# Mutational analysis of a nanobody against 5-carboxymethyl-2-hydroxymuconate isomerase

The target is 5-carboxymethyl-2-hydroxymuconate isomerase from Pseudomonadaceae.

Target sequence: MPHIAIDYTANLAGDLQPLGLPRKLHEAALALGVFPLNGLRTFARAIDHYHVGADTCDEAFIQIQVRIAPGRPEELRQRIVDTLFATAEQALATLIDKRPVGLQLEITEFDRRLTRMAGSLPTA

Starting nanobody, numbered sequentially along the chain: QVQLVESGGGLVQAGGSLRLSCAASGSVSRSDIIGWYRQAPGKQRELVAAIFVLGITYYADSVKGRFTLSRDNAKNTVYLQMNSLKPEDTAVYYCNVENWFDYWGQGTQVTVSS

Computed backbone of the complex, before any changes:
């Protein structure tokens, strides 16, 4: 059910890959212990057509969306946000120092009534 | 495929106690999350208590200190002991098992009168 989607401007592709952001976020989310171990998915994709700010100095952006099942209370949602954002900031520290990069992370919830699932992923 | 059956709901006076049971048929792993949710009329379901992974047990702030989870592996059953009940605890209580699938029981009504 839970998943992490990382959209980044393609001008970051070479600089971002060695930092291992998708793996670091995936591991941090598992270490929180609040998600089923076989249910977490983390995706990353380069966005080829983008505009960031004034477009004057090769600005870049990393947008992270965390989607979770509904019903978790506010304090738990805040804990997830804080942990994952801190993980992303730490992973990107050298990149942020070297070039103009924005980072944003948000949590959203699925609508349980409008969600369907099928497949053969392991459950144990 | 997991089937869940809740029981133990009812009508109780404020300050009273109830014990909810969730009997599972089928395989439930330690990698799964087992939770109790509640839904009051006109509100969304909210997580009340959970057995998370990595040995973590969770209680929402509104029930912490009053509600206690326990598990009987031989009976494949999870219990929610609810003490010091308040009228705001009135809801349908649902048992949930989450892996990458999402399994729900039919719910059991808890009504706390003032």
């Amino acid at each position: 059910m839970p998943h992490i989607a990382i959209d980044y401007t393609a001008n970051l592709a070479g600089d971002l890959q060695p930092l291992g952001l998708p793996r670091k976020l995936h591991e941090a989310a598992l270490a929180l212990g609040v998600f089923p171990l076989n249910g977490l998915r983390t995706f990353a994709r380069a966005i080829d057509h983008y505009h960031v700010g004034a477009d004057t100095c090769d600005e870049a952006f990393i947008q992270i969306q965390v989607r979770i099942a509904p019903g978790r209370p506010e304090e738990l949602r805040q804990r997830i946000v804080d942990t994952l954002f801190a993980t992303a900031e730490q992973a990107l520290a050298t990149l942020i120092d070297k070039r103009p990069v924005g980072l944003q992370l948000e949590i959203t919830e699925f609508d349980r009534r409008l969600t369907r699932m099928a497949g053969s992923l392991p459950t144990a | 495929q997991v089937q869940l059956v809740e029981s133990g709901g009812g009508l109780v006076q404020a300050g009273g106690s109830l014990r909810l049971s969730c009997a599972a048929s089928g395989s439930v792993s330690r990698s799964d999350i087992i939770g109790w949710y509640r839904q009051a009329p006109g509100k969304q379901r909210e997580l009340v208590a959970a057995i998370f992974v990595l040995g973590i047990t969770y209680y929402a702030d509104s029930v912490k200190g009053r509600f206690t989870l326990s598990r009987d592996n031989a009976k494949n059953t999870v219990y929610l002991q609810m003490n010091s009940l308040k009228p705001e605890d009135t809801a349908v209580y649902y048992c949930n098992v989450e892996n990458w699938f999402d399994y729900w029981g039919q719910g059991t009504q808890v009504t706390v009168s003032s």

All structures and outcomes described here are computational predictions, not laboratory measurements.

## Trial 1: F52S, Y58W, F101D

In the starting template, CDR2 residue F52 packs against target V34 and L76, while Y58 contacts target P73 and L76 and hydrogen-bonds to E75. F101, in CDR3, only grazes target M117 and G119.

The mutant outperforms in silico and becomes the template. S52 hydrogen-bonds to the target G33 backbone, W58 covers target V34, R72, P73 and L76, and D101 remains peripheral. The larger indole may take over the hydrophobic patch that F52 vacates.

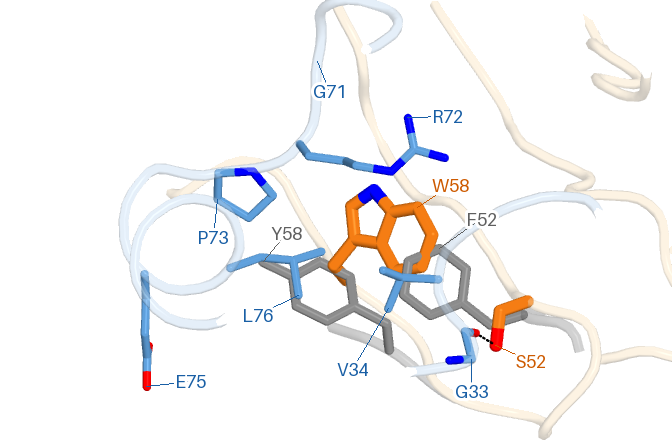
Y58W and F52S near target G33, V34, P73 and L76, with old side chains gray, new ones orange and target residues blue. Only one of the repeated predictions is pictured each time, with dashes for its possible hydrogen bonds; the text follows the consensus of the predictions, so the two can differ.

## Trial 2: I33A, W100Y, D102F

CDR1 residue I33 rests on target F35 and P36. In CDR3, W100 lies along target A118, G119, L121 and T123, and D102 forms a salt bridge with target R112.

The calculation strongly disfavors this set and yields no reliable pose. Shrinking two hydrophobic side chains and removing a charge pair could each contribute.

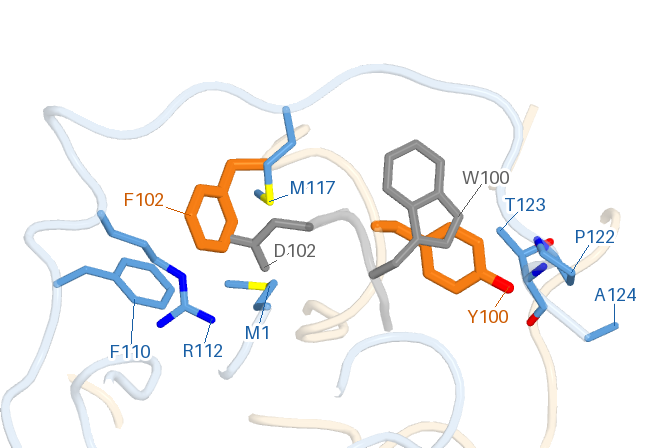
W100Y and D102F near target R112, P122 and T123.

## Trial 3: S31F, I56G, W58Y

S31 makes a backbone hydrogen bond with target L37, I56 touches target G33 and V34, and W58 covers the patch around target L76.

The predicted effect is strongly negative, and the binder cannot be placed with confidence. Reducing positions 56 and 58 together plausibly strips too much nonpolar surface from CDR2.

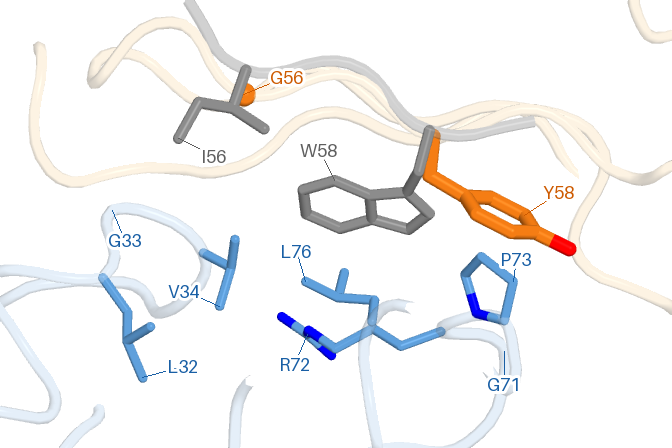
W58Y and I56G near target G33, V34 and L76.

## Trial 4: D32E, S52L, Y59A

D32 only brushes target P36 and T123, and Y59 likewise target P73. S52 bonds to the target G33 backbone.

The mutant underperforms badly in silico, with no dependable binding mode. Leucine cannot make the serine's hydrogen bond and may crowd W58, although the other mutations could also be responsible.

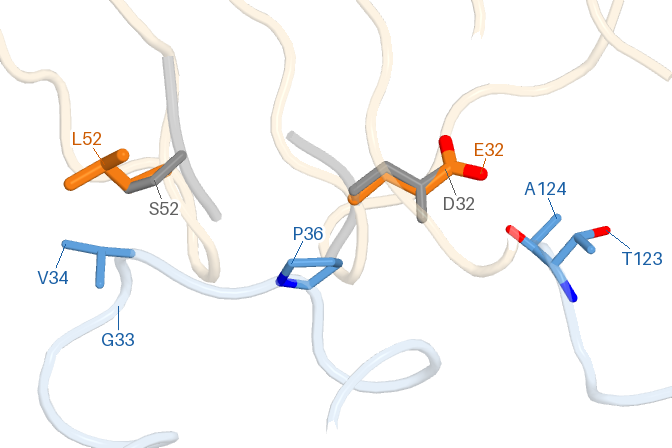
S52L and D32E near target G33, V34 and P36.

## Trial 5: S52Y, W58L, W100V

These mutations replace S52, bonded to target G33, and two tryptophans: W58 on target V34 and L76, and W100 along target L121.

They are predicted to destabilize the complex severely, leaving its geometry uncertain. Leucine and valine probably cannot reproduce the broad contact of two indole rings.

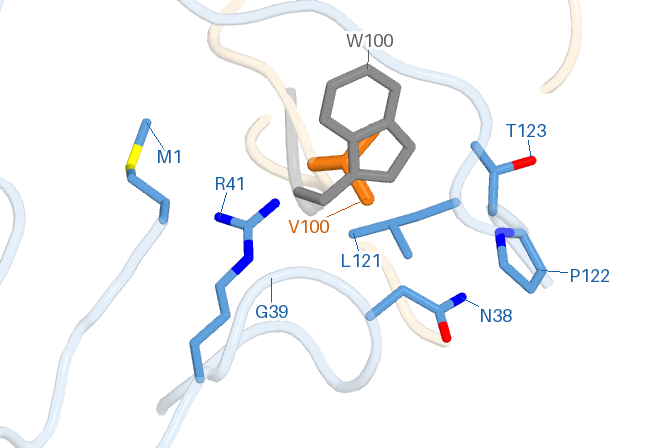
W100V near target L121, P122 and T123.

## Trial 6: W58Y, N99S, D101L

W58 spans target V34, R72, P73 and L76, N99 packs against target T123, and D101 sits at the rim near target M117.

Predicted binding diminishes sharply. Y58 reaches only target V34 and L76, S99 and L101 make marginal contacts, and S52 loses its bond to target G33. Reduced coverage by CDR2 is one likely cause.

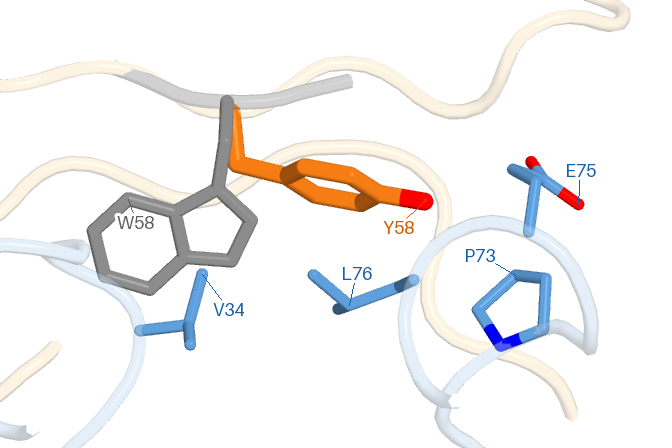
W58Y near target V34, P73, E75 and L76.

## Trial 7: T57L, N99T

T57, in CDR2, has no persistent target contact, while N99 rests on target T123.

The calculation favors the pair, and both are carried forward. L57 still makes no steady contact, and T99 only skims target M1, P36, G39 and T123. Binder I33 gains contact with target V34, and binder Y103 with target T123. The benefit may be indirect, through loop shape, but the mutated residues' own contacts do not explain it.

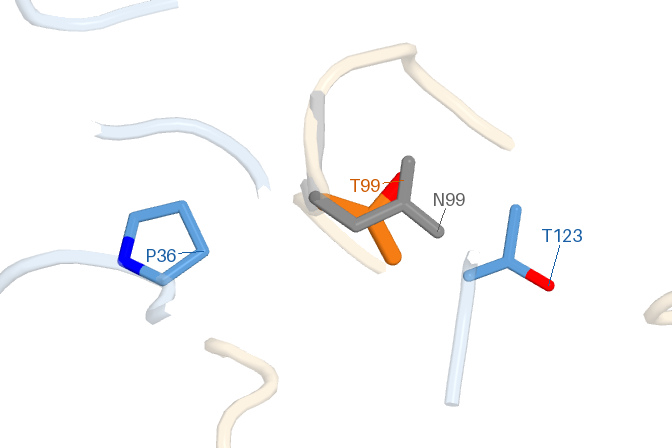
N99T near target P36 and T123.

## Trial 8: S31W, I33L, D102E

S31 pairs its backbone with target L37, I33 packs against target V34, F35 and P36, and D102 forms the salt bridge with target R112.

The mutations are predicted to boost binding and enter the template. L33 keeps the same partners, E102 retains the salt bridge, and W31 merely grazes target A124. Binder D32 now packs on target P36 and bonds to the L37 backbone, while binder R30 reaches target A124. S52 loses its hydrogen bond. A reseating of CDR1 may explain the gain, though no mutation is tested alone.

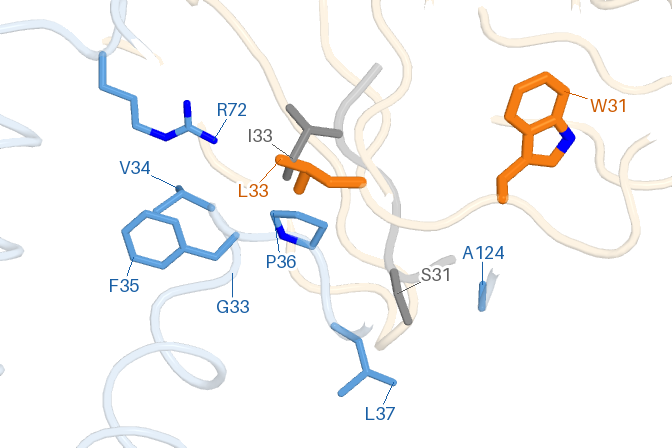
I33L and S31W near target V34, F35, P36 and A124.

## Trial 9: R30N, S52Y, T99S

R30 touches target A124, S52 sits against target G33, and T99 lies loosely near target P36 and T123.

The mutant is heavily disfavored by the calculation, and the pose shifts. Y52 reaches target V34, R72 and L76, N30 bonds to target N38, and S99 makes a backbone bond with target R112. However, binder D32 loses its bonds to the target L37 and N38 backbone. The bulky tyrosine may displace the binder, at a cost the new contacts do not repay.

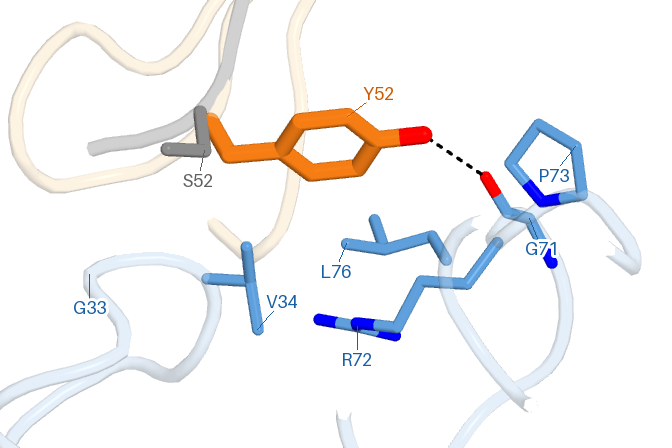
S52Y near target V34, G71, R72 and L76.

## Trial 10: V28I, L33V, T99S

V28 has no stable target contact, L33 lies across target V34, F35 and P36, and T99 is marginal to the interface.

Although the mutations are conservative, the predicted effect is strongly negative. V33 no longer reaches target V34, while I28 and S99 resemble their predecessors in contacts. Binder R30, V53 and I56 also lose packing. Valine may be too short, but the local changes hardly explain so large a decline.

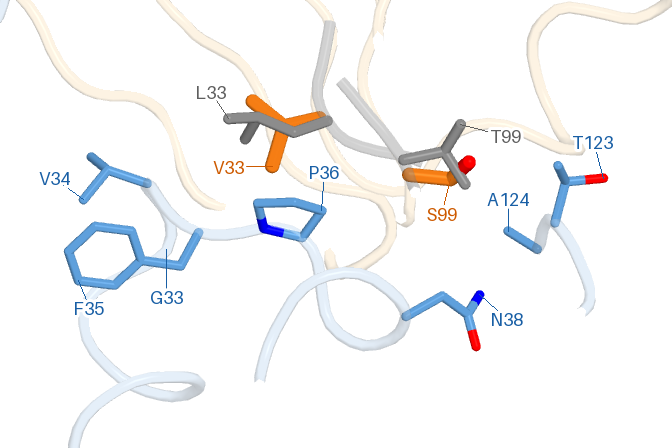
L33V and T99S near target V34, F35, P36 and T123.

## Trial 11: R30K, D32E, D101R

R30 contacts target A124, and D101 grazes target M117. D32 hydrogen-bonds to the backbone of target L37 and N38, and also to the N38 side chain.

This combination underperforms in silico. E32 keeps most of those contacts but loses the N38 backbone bond, and K30 and R101 are peripheral. Binder E98 also loses its salt bridge to target R112. Glutamate may be too long for the site, and added positive charge may suit this arginine-bearing surface poorly.

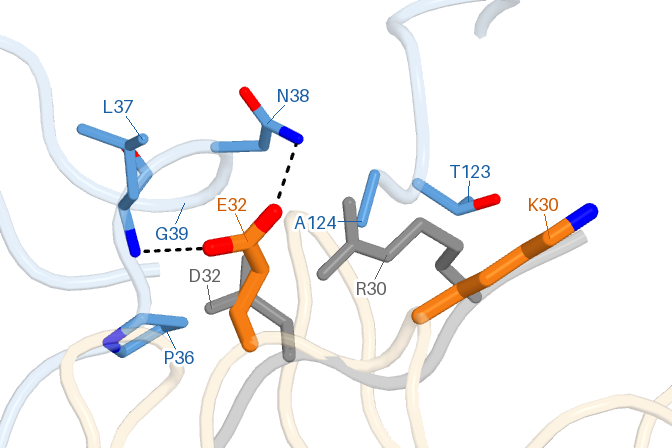
D32E and R30K near target L37, N38 and A124.

## Trial 12: L33I, W58Y, T99S

L33 covers target V34 to P36, W58 packs against target V34, P73 and L76, and T99 brushes target T123.

The changes are predicted to destabilize the complex. I33 keeps the same partners, S99 packs on target T123 and A124, and Y58 trades target P73 for a hydrogen bond to E75. Binder Y37 and E98 lose polar contacts with target R112. The tyrosine's new bond apparently does not offset these losses.

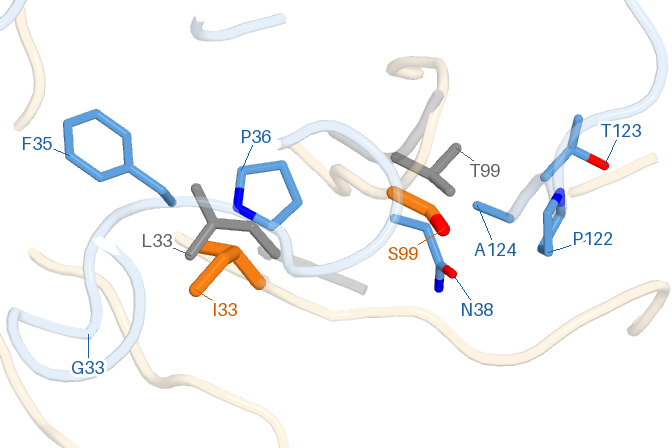
L33I and T99S near target F35, P36, T123 and A124.

## Trial 13: D32N, S52K, T99I

D32 bonds to target L37 and N38, S52 adjoins target G33, and T99 skims target P36 and N38.

The calculation strongly disfavors the mutant and settles on no credible pose. Asparagine lacks the carboxylate that suits backbone NH groups, and lysine would bring bulk and charge near a hydrophobic patch. Either could be costly.

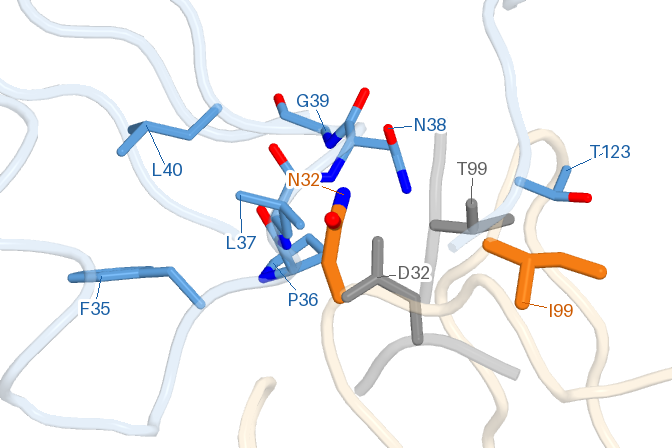
D32N and T99I near target P36, L37 and N38.

## Trial 14: S29Y, D32G, I56L

S29 makes no lasting target contact, D32 engages target P36, L37 and N38, and I56 packs against target A31 and G33.

The mutations are predicted to diminish binding greatly. L56 preserves its partners and Y29 remains unengaged, but G32 loses all steady contact. Removal of the aspartate's hydrogen bonds is the most plausible cause, and new packing of binder W31 on target T123 and A124 does not compensate.

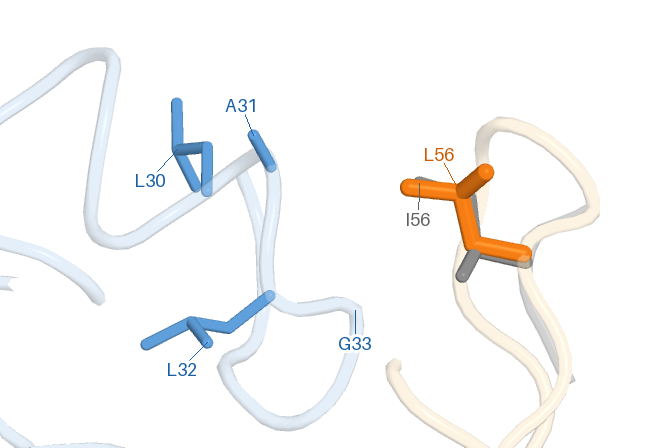
I56L near target A31, L32 and G33.

## Trial 15: S52F, W58Y, T99N

These mutations restore three starting residues. In the template, S52 touches target G33, W58 covers target V34, P73 and L76, and T99 grazes target T123.

The predicted effect is negative. F52, Y58 and N99 recover their original contacts, but binder D32 loses its packing on target P36 and its bond to the L37 backbone. This suggests that the template's residues at these positions help seat CDR1.

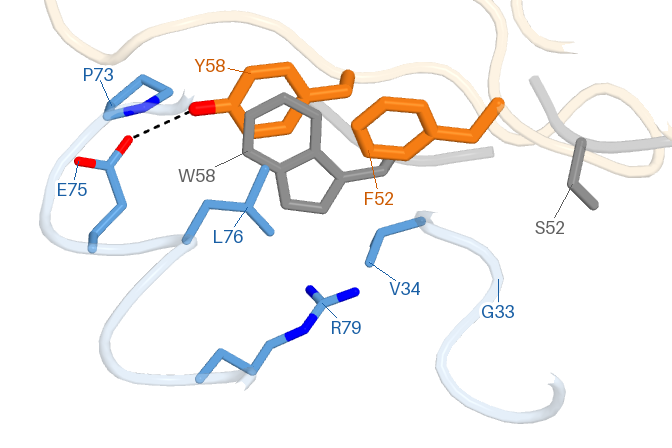
W58Y and S52F near target V34, P73, E75 and L76.

## Trial 16: D32T, W100T

D32 bonds to target L37 and N38, and W100 packs along target A118, G119 and L121.

In silico, the double mutant underperforms by a wide margin, and its placement is unresolved. Threonine offers neither a carboxylate nor a broad ring, so two separate anchors are probably weakened at once.

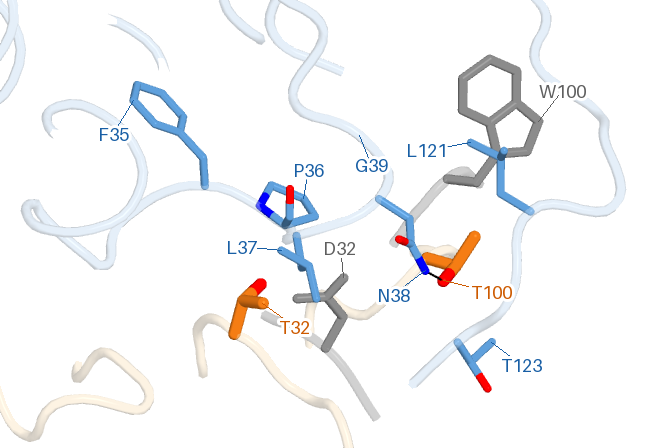
W100T and D32T near target L37, N38 and L121.

## Trial 17: D32E, E98Y

D32 holds the target L37–N38 segment, while CDR3 residue E98 packs on target P36 and forms salt bridges with R72 and R112.

The pair is predicted to destabilize the complex greatly, and no trustworthy pose emerges. D32E is compatible with a defined pose in trial 11, so suspicion falls mainly on the loss of charge at position 98.

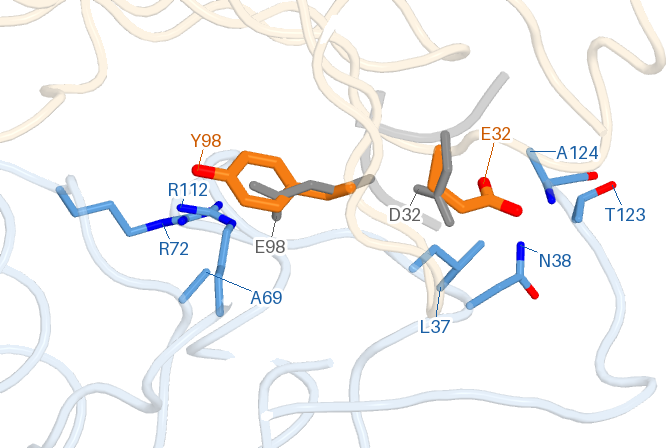
D32E and E98Y near target L37, N38, R72 and R112.

## Trial 18: W31F, I56W, E98I

W31 brushes target A124, I56 rests on target A31 and G33, and E98 bridges target R72 and R112.

The mutant is strongly disfavored by the calculation and adopts a different pose. F31 makes no steady contact, W56 lies on target V34, L76 and R79, and I98 packs against target G71 and R72. Lost salt bridges and added bulk at position 56 may both drive the rearrangement.

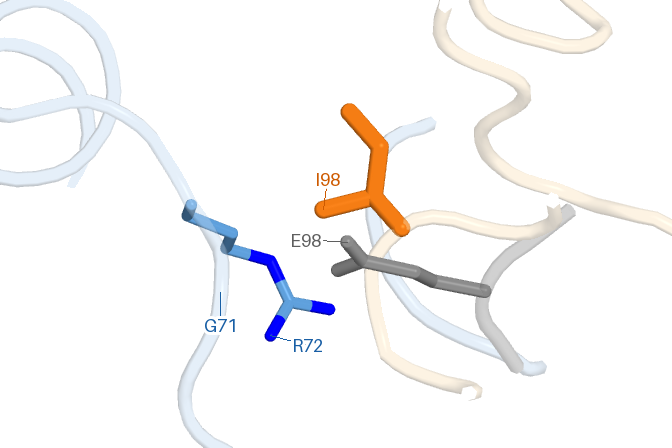
E98I near target G71 and R72.

## Final design and target preferences

The best design is the template from trial 8, carrying S31W, I33L, F52S, T57L, Y58W, N99T, F101D and D102E. It far outperforms the starting nanobody in silico, and its interface is predicted with confidence.

Final sequence: QVQLVESGGGLVQAGGSLRLSCAASGSVSRWDLIGWYRQAPGKQRELVAAISVLGILWYADSVKGRFTLSRDNAKNTVYLQMNSLKPEDTAVYYCNVETWDEYWGQGTQVTVSS

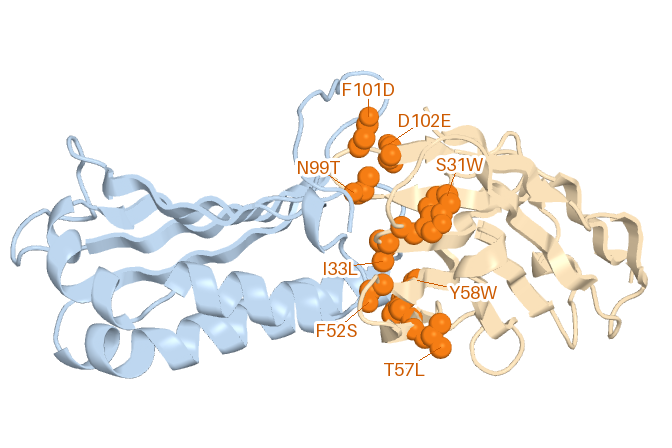
The final complex, with the target pale blue, the binder pale orange and side chains that differ from the start as orange spheres.

Because mutations are always tested in groups, preferences at single positions are inferences. The predictions favor three hydrophobic anchors on the binder: leucine at 33 against target V34 to P36, tryptophan at 58 over target V34, P73 and L76, and tryptophan at 100 along target A118, G119 and L121. Beside W58, they favor a small serine at 52 and an aliphatic residue at 56.

The preferred polar contacts are acidic. Binder D32 hydrogen-bonds to target L37 and N38, E98 pairs with target R72 and R112, and E102 also engages R112. Framework residues Y37, L47 and W104 support the interface at target G71, R72 and R112.

The predictions argue against shrinking the hydrophobic anchors, enlarging position 52, replacing D32 even with glutamate or asparagine, or removing the charge at 98 or 102. Every variant with serine in place of T99 also underperforms in silico, although that residue makes little direct contact.